The target is an SRPBCC family protein from Rhodobacterales.

Target sequence: MEFTTQQDIDAPSEFVFECLSDFQSFEKAALRRGADVQRVDNLAELGLGARWDVAFSFRGKSRDVSVELVEFAPSDKAAYRASGQGIEAVMGIELVPMSRSRTRMVTTVGMEAKTLSARLLLQSMKLAKGQIGKRFDGMMGDYAKQLGKRHAKRSA

Starting minibinder sequence: SKERLARIALERFDEVFDVPDDEEIEADGEPDEDEELVDFVAAIVYLFKRPMYVAAVGADGVQ

In silico complex, binder last:
């Protein structure tokens, strides 16, 4: 099952990618909210193949998710694989420079099942795919607008 | 029960999409086995939402 959205951002692709790949800030923000974030790869520097074990609270229970960076091409694209409980989700982001100051961000979220119960769930979720996709597109549009505003504010 | 799971999934995703970026989502009861799996899929989406927010507002804008 897959959702795709396309958003135009008033910023260069280099700026957008820097914001989207600030892993230290992402880890810090997660830790401040009480998440348990542990690097579990042996890489000297963050990049392709980086892996995290994340435990966080959602709906009153601790959730354990394994996250891996499976694509990492600076200013071009990145993709993250999240897995647990028989579900594998991949969030991919591709940046297309429309000009020196404008970027098209194509975001894809794909989900696959590794167990029978997960497969039945994903099949059931297809009935709501249109409505979920519309909400996803709206959320990504709001973040795209904020990225453009963030870029405009750094022009000193 | 396909229709039931689809309705639950839509509710959970709407909750994730609507939650303010500085708040947590609380449960309103005990889920059954199928609902727990829906909650896990929603939790994955919630996990991805937080880095997007940090990217959008910058580290100084996050509490």
């Amino acid at each position: 099952m897959e959702f795709t959205t396309q958003q135009d951002i008033d910023a260069p692709s280099e700026f957008v990618f820097e914001c989207l790949s600030d892993f230290q800030s992402f880890e810090k923000a997660a830790l401040r909210r009480g998440a348990d974030v542990q690097r579990v790869d042996n890489l000297a520097e963050l990049g392709l193949g980086a892996r995290w074990d994340v435990a966080f609270s959602f709906r009153g229970k601790s959730r354990d998710v394994s996250v891996e960076l499976v694509e990492f091409a600076p200013s071009d694209k990145a993709a993250y694989r999240a897995s647990g409980q028989g579900i594998e989700a991949v969030m991919g982001i591709e940046l297309v420079p429309m000009s020196r100051s404008r970027t098209r961000m194509v975001t894809t979220v794909g989900m696959e099942a590794k167990t029978l119960s997960a497969r039945l769930l994903l099949q059931s979720m297809k009935l709501a795919k249109g409505q979920i996709g519309k909400r996803f597109d709206g959320m990504m549009g709001d973040y795209a607008k904020q990225l453009g505003k963030r870029h405009a504010k750094r022009s000193a | 029960s396909k229709e039931r799971l689809a309705r639950i999934a839509l509710e959970r995703f709407d909750e994730v999409f609507d939650v303010p970026d500085d708040e947590e989502i609380e449960a309103d009861g005990e889920p059954d086995e199928d609902e727990e799996l829906v909650d896990f899929v929603a939790a994955i989406v919630y996990l991805f939402k937080r880095p997007m927010y940090v990217a959008a507002v910058g580290a100084d804008g996050v509490q």

Every structure and effect described here is a computed prediction, not a measurement.

The mutant Leu5Gly + Ala56Gly is expected to hurt binding severely. In the parent, here the starting binder, Leu5 rests on target Ser124 and Ala56 on target Tyr143 and Gln146, whereas the mutant cannot be placed reliably. Glycine removes these side chains and may loosen both binder helices.

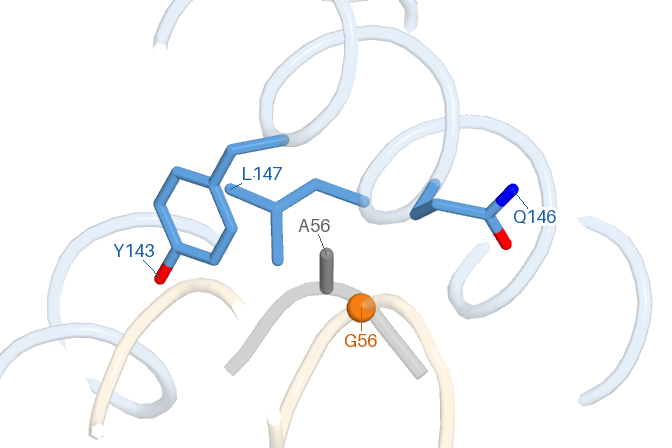
Ala56Gly beside target Tyr143, Gln146 and Leu147, with the old side chain gray, the new one orange and target residues blue. These views use one predicted model apiece and draw its polar contacts as dashes; some don't hold up in repeat predictions, and the text doesn't count them.

For Ala6Pro + Ala56Val, the expectation is that it hurts greatly. Pro6 still touches target Leu127, and Val56 adds target Leu147 to the alanine's partners, but binder Asp28 loses its salt bridge to target Arg59. Proline within a helix and β-branched valine may both strain the backbone.

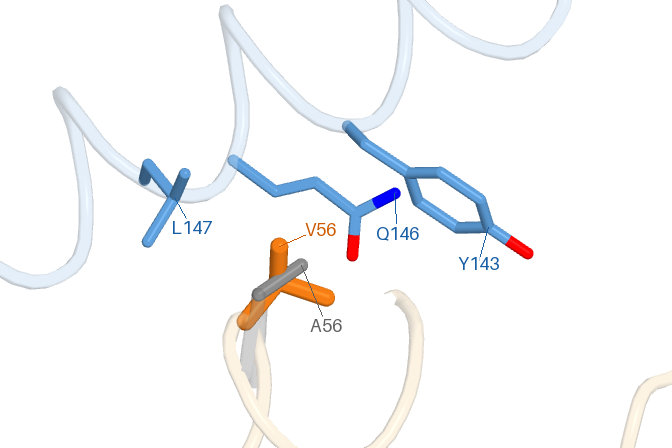
Ala56Val with target Tyr143, Gln146 and Leu147.

Phe40Ser + Ala43Ser is expected to make little difference. Binder Phe40 lies against target Val65, Gly84 and Gln85; serine retains only Gln85, gaining a backbone hydrogen bond to it. Ser43 keeps the alanine's packing on target Phe56, Phe58 and Arg63 and also hydrogen-bonds to Gln85. The polar contacts may compensate for the missing ring.

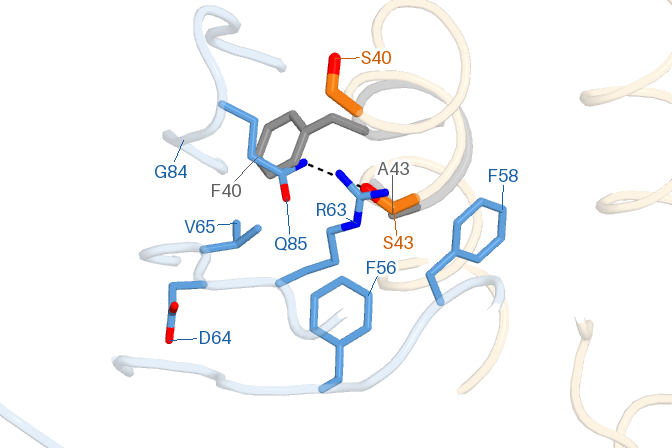
Phe40Ser + Ala43Ser near target Phe56, Phe58, Arg63, Val65 and Gln85.

Asp28Asn + Ala42Arg is expected to hurt badly. The parent pairs Asp28 with target Arg59 and sets Ala42 against target Phe58, while the mutant yields no dependable complex. Removing an acid and adding a bulky base probably suits this positively charged stretch of the target poorly.

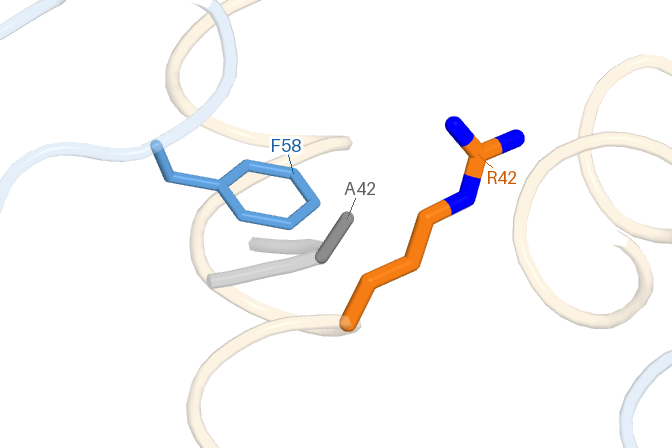
Ala42Arg beside target Phe58.

Little change is expected from Arg50Trp + Val57Phe. Binder Arg50 sits near the like charge of target Arg33, and tryptophan removes that repulsion while reaching target Phe26, Ala30, Ala35 and Phe56. Binder Val57 only grazes the target, whereas Phe57 lies on target Tyr143 and Gln146. The contacts do not explain why this brings no gain.

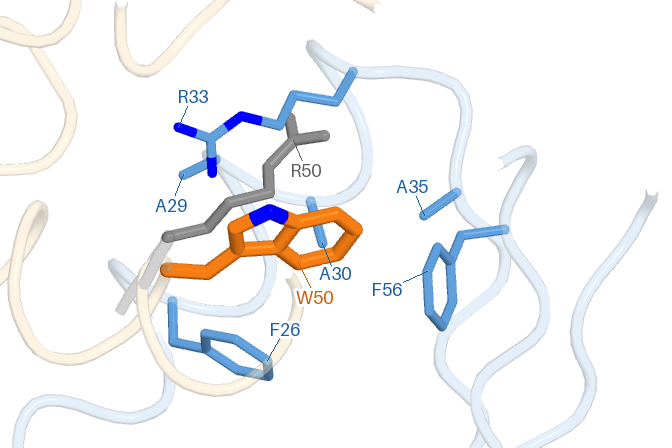
Arg50Trp among target Phe26, Ala30, Arg33, Ala35 and Phe56.

Leu10Phe + Leu47Lys is expected to hurt a great deal. In the parent, Leu10 meets target Gln131 and Leu47 nestles against target Phe56 and Val65; the mutant's placement is uncertain. Burying a lysine charge among nonpolar groups is a plausible cause, though the larger ring at position 10 may contribute.

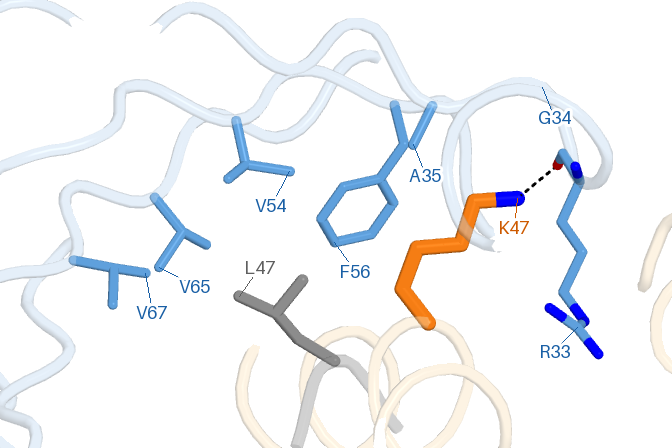
Leu47Lys near target Val54, Phe56, Val65 and Val67.

Phe13Leu + Pro20Arg is expected to help, and this mutant becomes the parent. Binder Phe13 touches target Met125 and Ile132, and leucine keeps only Ile132. Position 20 has no lasting contact as either proline or arginine, but binder Glu26 gains a backbone hydrogen bond to target Arg59. A better-seated helix or loop is possible, although neither mutation can be credited alone.

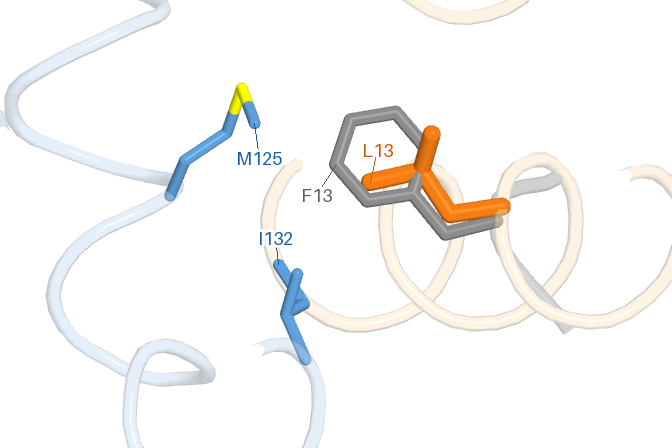
Phe13Leu with target Met125 and Ile132.

The mutant Asp39Glu + Ala42Val is expected to hurt. Glu39 preserves the salt bridge to target Arg59, and Val42 still meets target Phe58, but binder Val38 loses target Leu121. Each side chain grows, which may nudge the second helix out of a close fit.

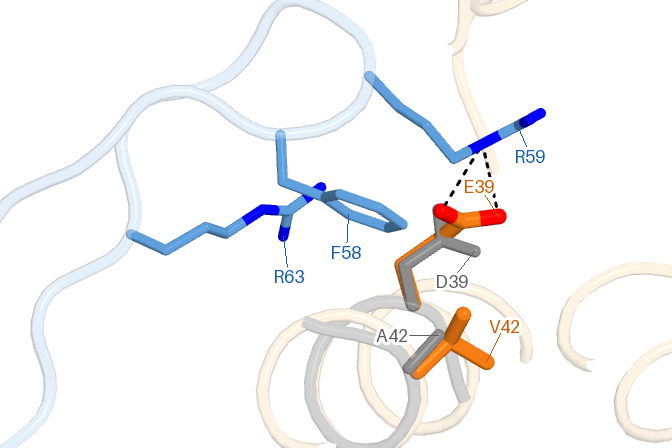
Asp39Glu + Ala42Val with target Phe58, Arg59 and Arg63.

Val41Thr + Ala42Gly is expected to hurt heavily. Binder Val41 packs against target Met111 and Met125, and Ala42 against target Phe58. Neither replacement holds a steady contact, and the binder shifts position. A hydroxyl facing methionines and a glycine within the helix probably undermine this nonpolar anchor.

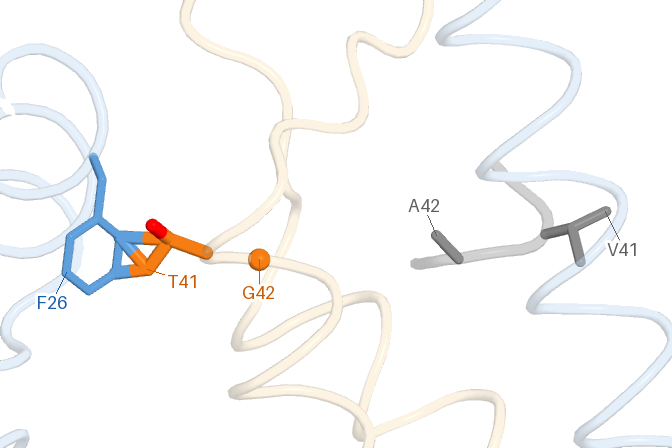
Val41Thr + Ala42Gly near target Phe26, with the old binder laid onto the new pose.

With Glu26Lys + Arg50Phe, binding is expected to stay much the same. Lys26 gives up the backbone hydrogen bond to target Arg59 and brings a positive charge toward it. Phe50 removes the repulsion with target Arg33 and adds packing on target Ala29 and Ala30. These effects could cancel, but the earlier mutant with tryptophan here also brings no gain.

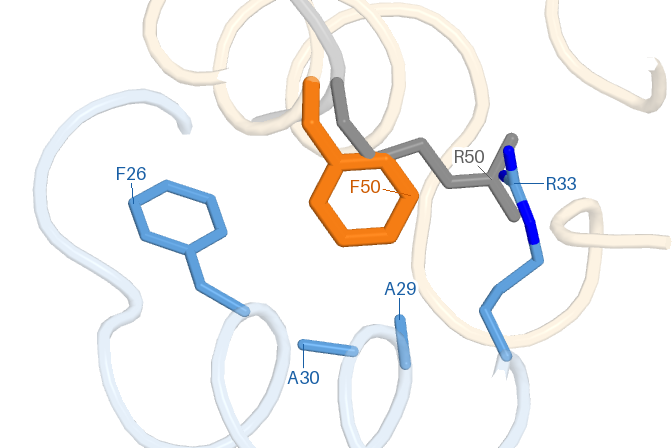
Arg50Phe beside target Phe26, Ala29, Ala30 and Arg33.

Asp18Pro + Val54Trp + Ala56Val is expected to hurt sharply. The parent's Asp18 forms a salt bridge with target Arg135, its Val54 lies on target Ser25 and Phe26, and its Ala56 faces target Tyr143. No trustworthy arrangement emerges for the mutant. Loss of the charge pair, helix distortion by proline and crowding by the larger side chains are all possible causes.

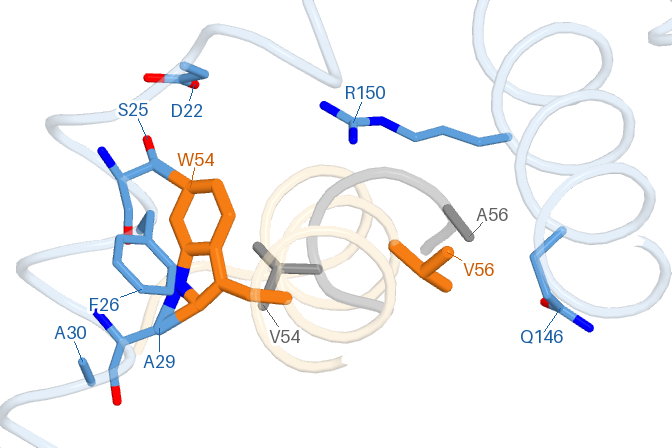
Val54Trp + Ala56Val near target Ser25, Phe26, Ala29, Gln146 and Arg150.

Lys2Pro + Pro51Phe is expected to help, and both mutations pass into the parent. Pro2 keeps the lysine's contact with target Ser124, at the start of a helix where proline is easily accommodated. Binder Pro51 touches only target Phe26, while phenylalanine also reaches target Leu20, Phe23, Tyr80 and Met91. Filling this hydrophobic pocket and removing a proline from within the helix are the likeliest explanations, though position 51 is not tested alone.

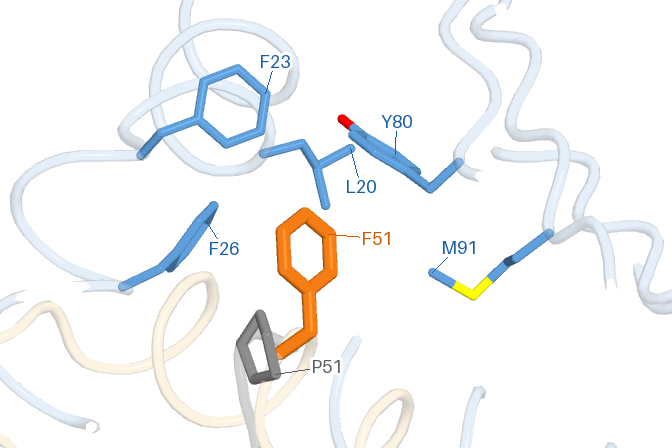
Pro51Phe among target Leu20, Phe23, Phe26, Tyr80 and Met91.

Ala43Arg + Leu47Trp + Ala55Tyr is expected to hurt substantially. Arg43 loses target Phe56 and brings a like charge to target Arg63. Trp47 trades target Val65 for Val54, Val67, Tyr80 and Met91, and Tyr55 adds target Asp22 to the alanine's partners. Meanwhile, binder Glu36 loses its salt bridge to target Lys61, and binder Leu37 loses target Ile87 and Ala118. Repulsion and bulk seem to unsettle the start of the second helix.

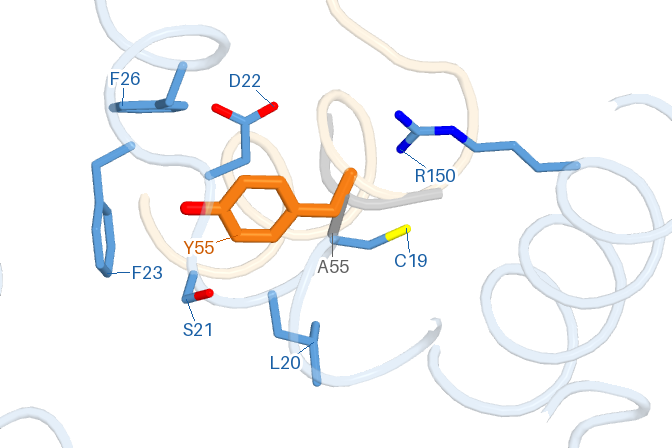
Ala55Tyr near target Cys19, Leu20, Asp22 and Arg150.

Asp14Asn + Ala43Ser is expected to be roughly neutral. Asn14 replaces a salt bridge to target Arg135 with a hydrogen bond, and Ser43 again preserves packing on target Phe56, Phe58 and Arg63. Binder Asp18 still pairs with Arg135, which may make the charge at position 14 dispensable.

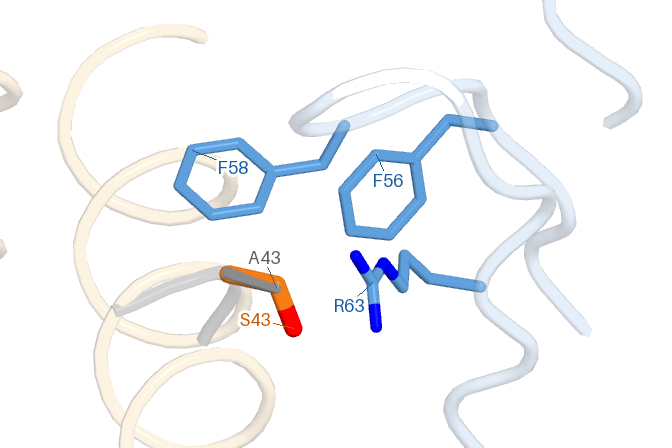
Ala43Ser with target Phe56, Phe58 and Arg63.

Val16Pro + Ile25Tyr + Gly58Ala is expected to hurt severely. Binder Val16 and Ile25 both lean on target Phe58, and Ile25 also makes a backbone hydrogen bond with target Arg59. Their replacements make no stable contact, while binder position 58 still only brushes target Arg150. Binder Phe17 also loses target Arg135, Phe136 and Met139, suggesting that the first helix is displaced.

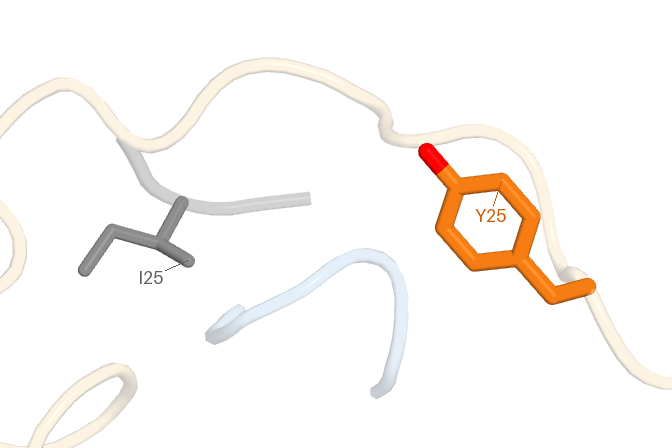
Ile25Tyr, with the old binder laid onto the new pose and no target residue close enough to draw.

Asp14Asn + Asp21Pro + Val62Ala is expected to help, giving a new parent. Asn14 again hydrogen-bonds to target Arg135 in place of the salt bridge. Pro21 loses the aspartate's hydrogen bond to target Tyr143 but keeps the backbone bond to target Arg33. Ala62 exchanges packing on target Ala29 for a backbone hydrogen bond to target Arg32. Since Asp14Asn also appears in a neutral mutant, the benefit more likely comes from the loop positions, perhaps through stiffening by proline or a closer approach of the tail.

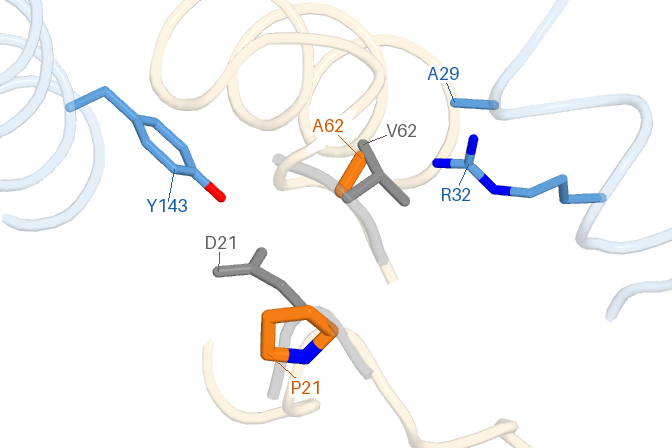
Asp21Pro + Val62Ala near target Ala29, Arg32 and Tyr143.

Leu13Val + Leu47Asn + Ala59Gln is expected to hurt. The shorter Val13 scarcely reaches target Ile132, and polar Asn47 keeps target Phe56 but loses Val65. Gln59 gains target Lys28 while giving up the backbone hydrogen bond to target Arg32. Binder Phe51 also loses target Met91, so thinner hydrophobic packing is a reasonable explanation.

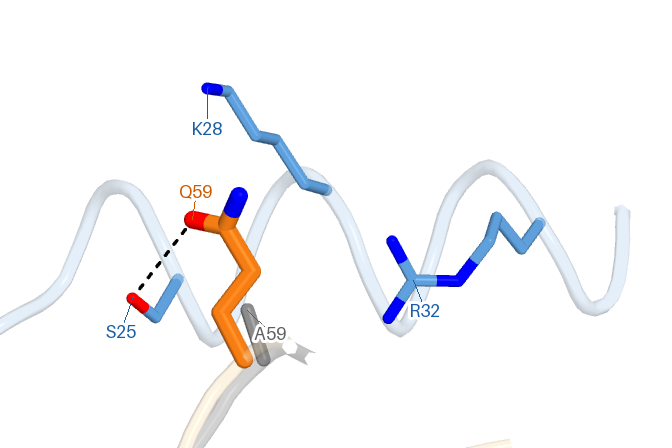
Ala59Gln beside target Ser25, Lys28 and Arg32.

The best design overall carries Lys2Pro + Phe13Leu + Asp14Asn + Pro20Arg + Asp21Pro + Pro51Phe + Val62Ala. Its interface is modelled with confidence, and it is predicted to bind far better than the starting binder.

Final sequence: SPERLARIALERLNEVFDVRPDEEIEADGEPDEDEELVDFVAAIVYLFKRFMYVAAVGADGAQ

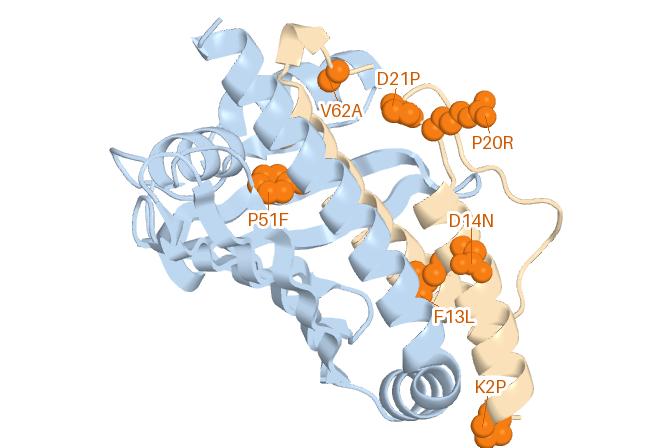
The whole final complex, with the target pale blue, the binder pale orange and side chains that differ from the start shown as orange spheres.

For this target, the predictions favor a closely fitted hydrophobic face on the binder's second helix. Phe51 fills the pocket formed by target Leu20, Phe23, Phe26, Tyr80 and Met91, Leu47 covers target Phe56 and Val65, and Val41 meets target Met111 and Met125. Small side chains are preferred nearby: alanine at binder positions 42, 55 and 56, and alanine or serine at 43. From the first helix and the following loop, binder Leu13 rests on target Ile132, Phe17 on target Phe136 and Met139, and Val16 and Ile25 on target Phe58.

Around this core, the predictions favor acids facing the target's bases: binder Glu15, Asp28 and Asp39 at Arg59, Glu36 at Lys61 and Arg63, and Asp18 at Arg135. Binder positions 21 and 62 supply backbone hydrogen bonds to target Arg33 and Arg32, while positions 14, 40 and 50 appear more permissive. Because the mutations come in groups, these preferences remain inferences. The predictions argue against glycine or proline within the helices, polar groups at binder positions 41 and 47, arginine at 42 and 43, and added bulk where the fit is already close.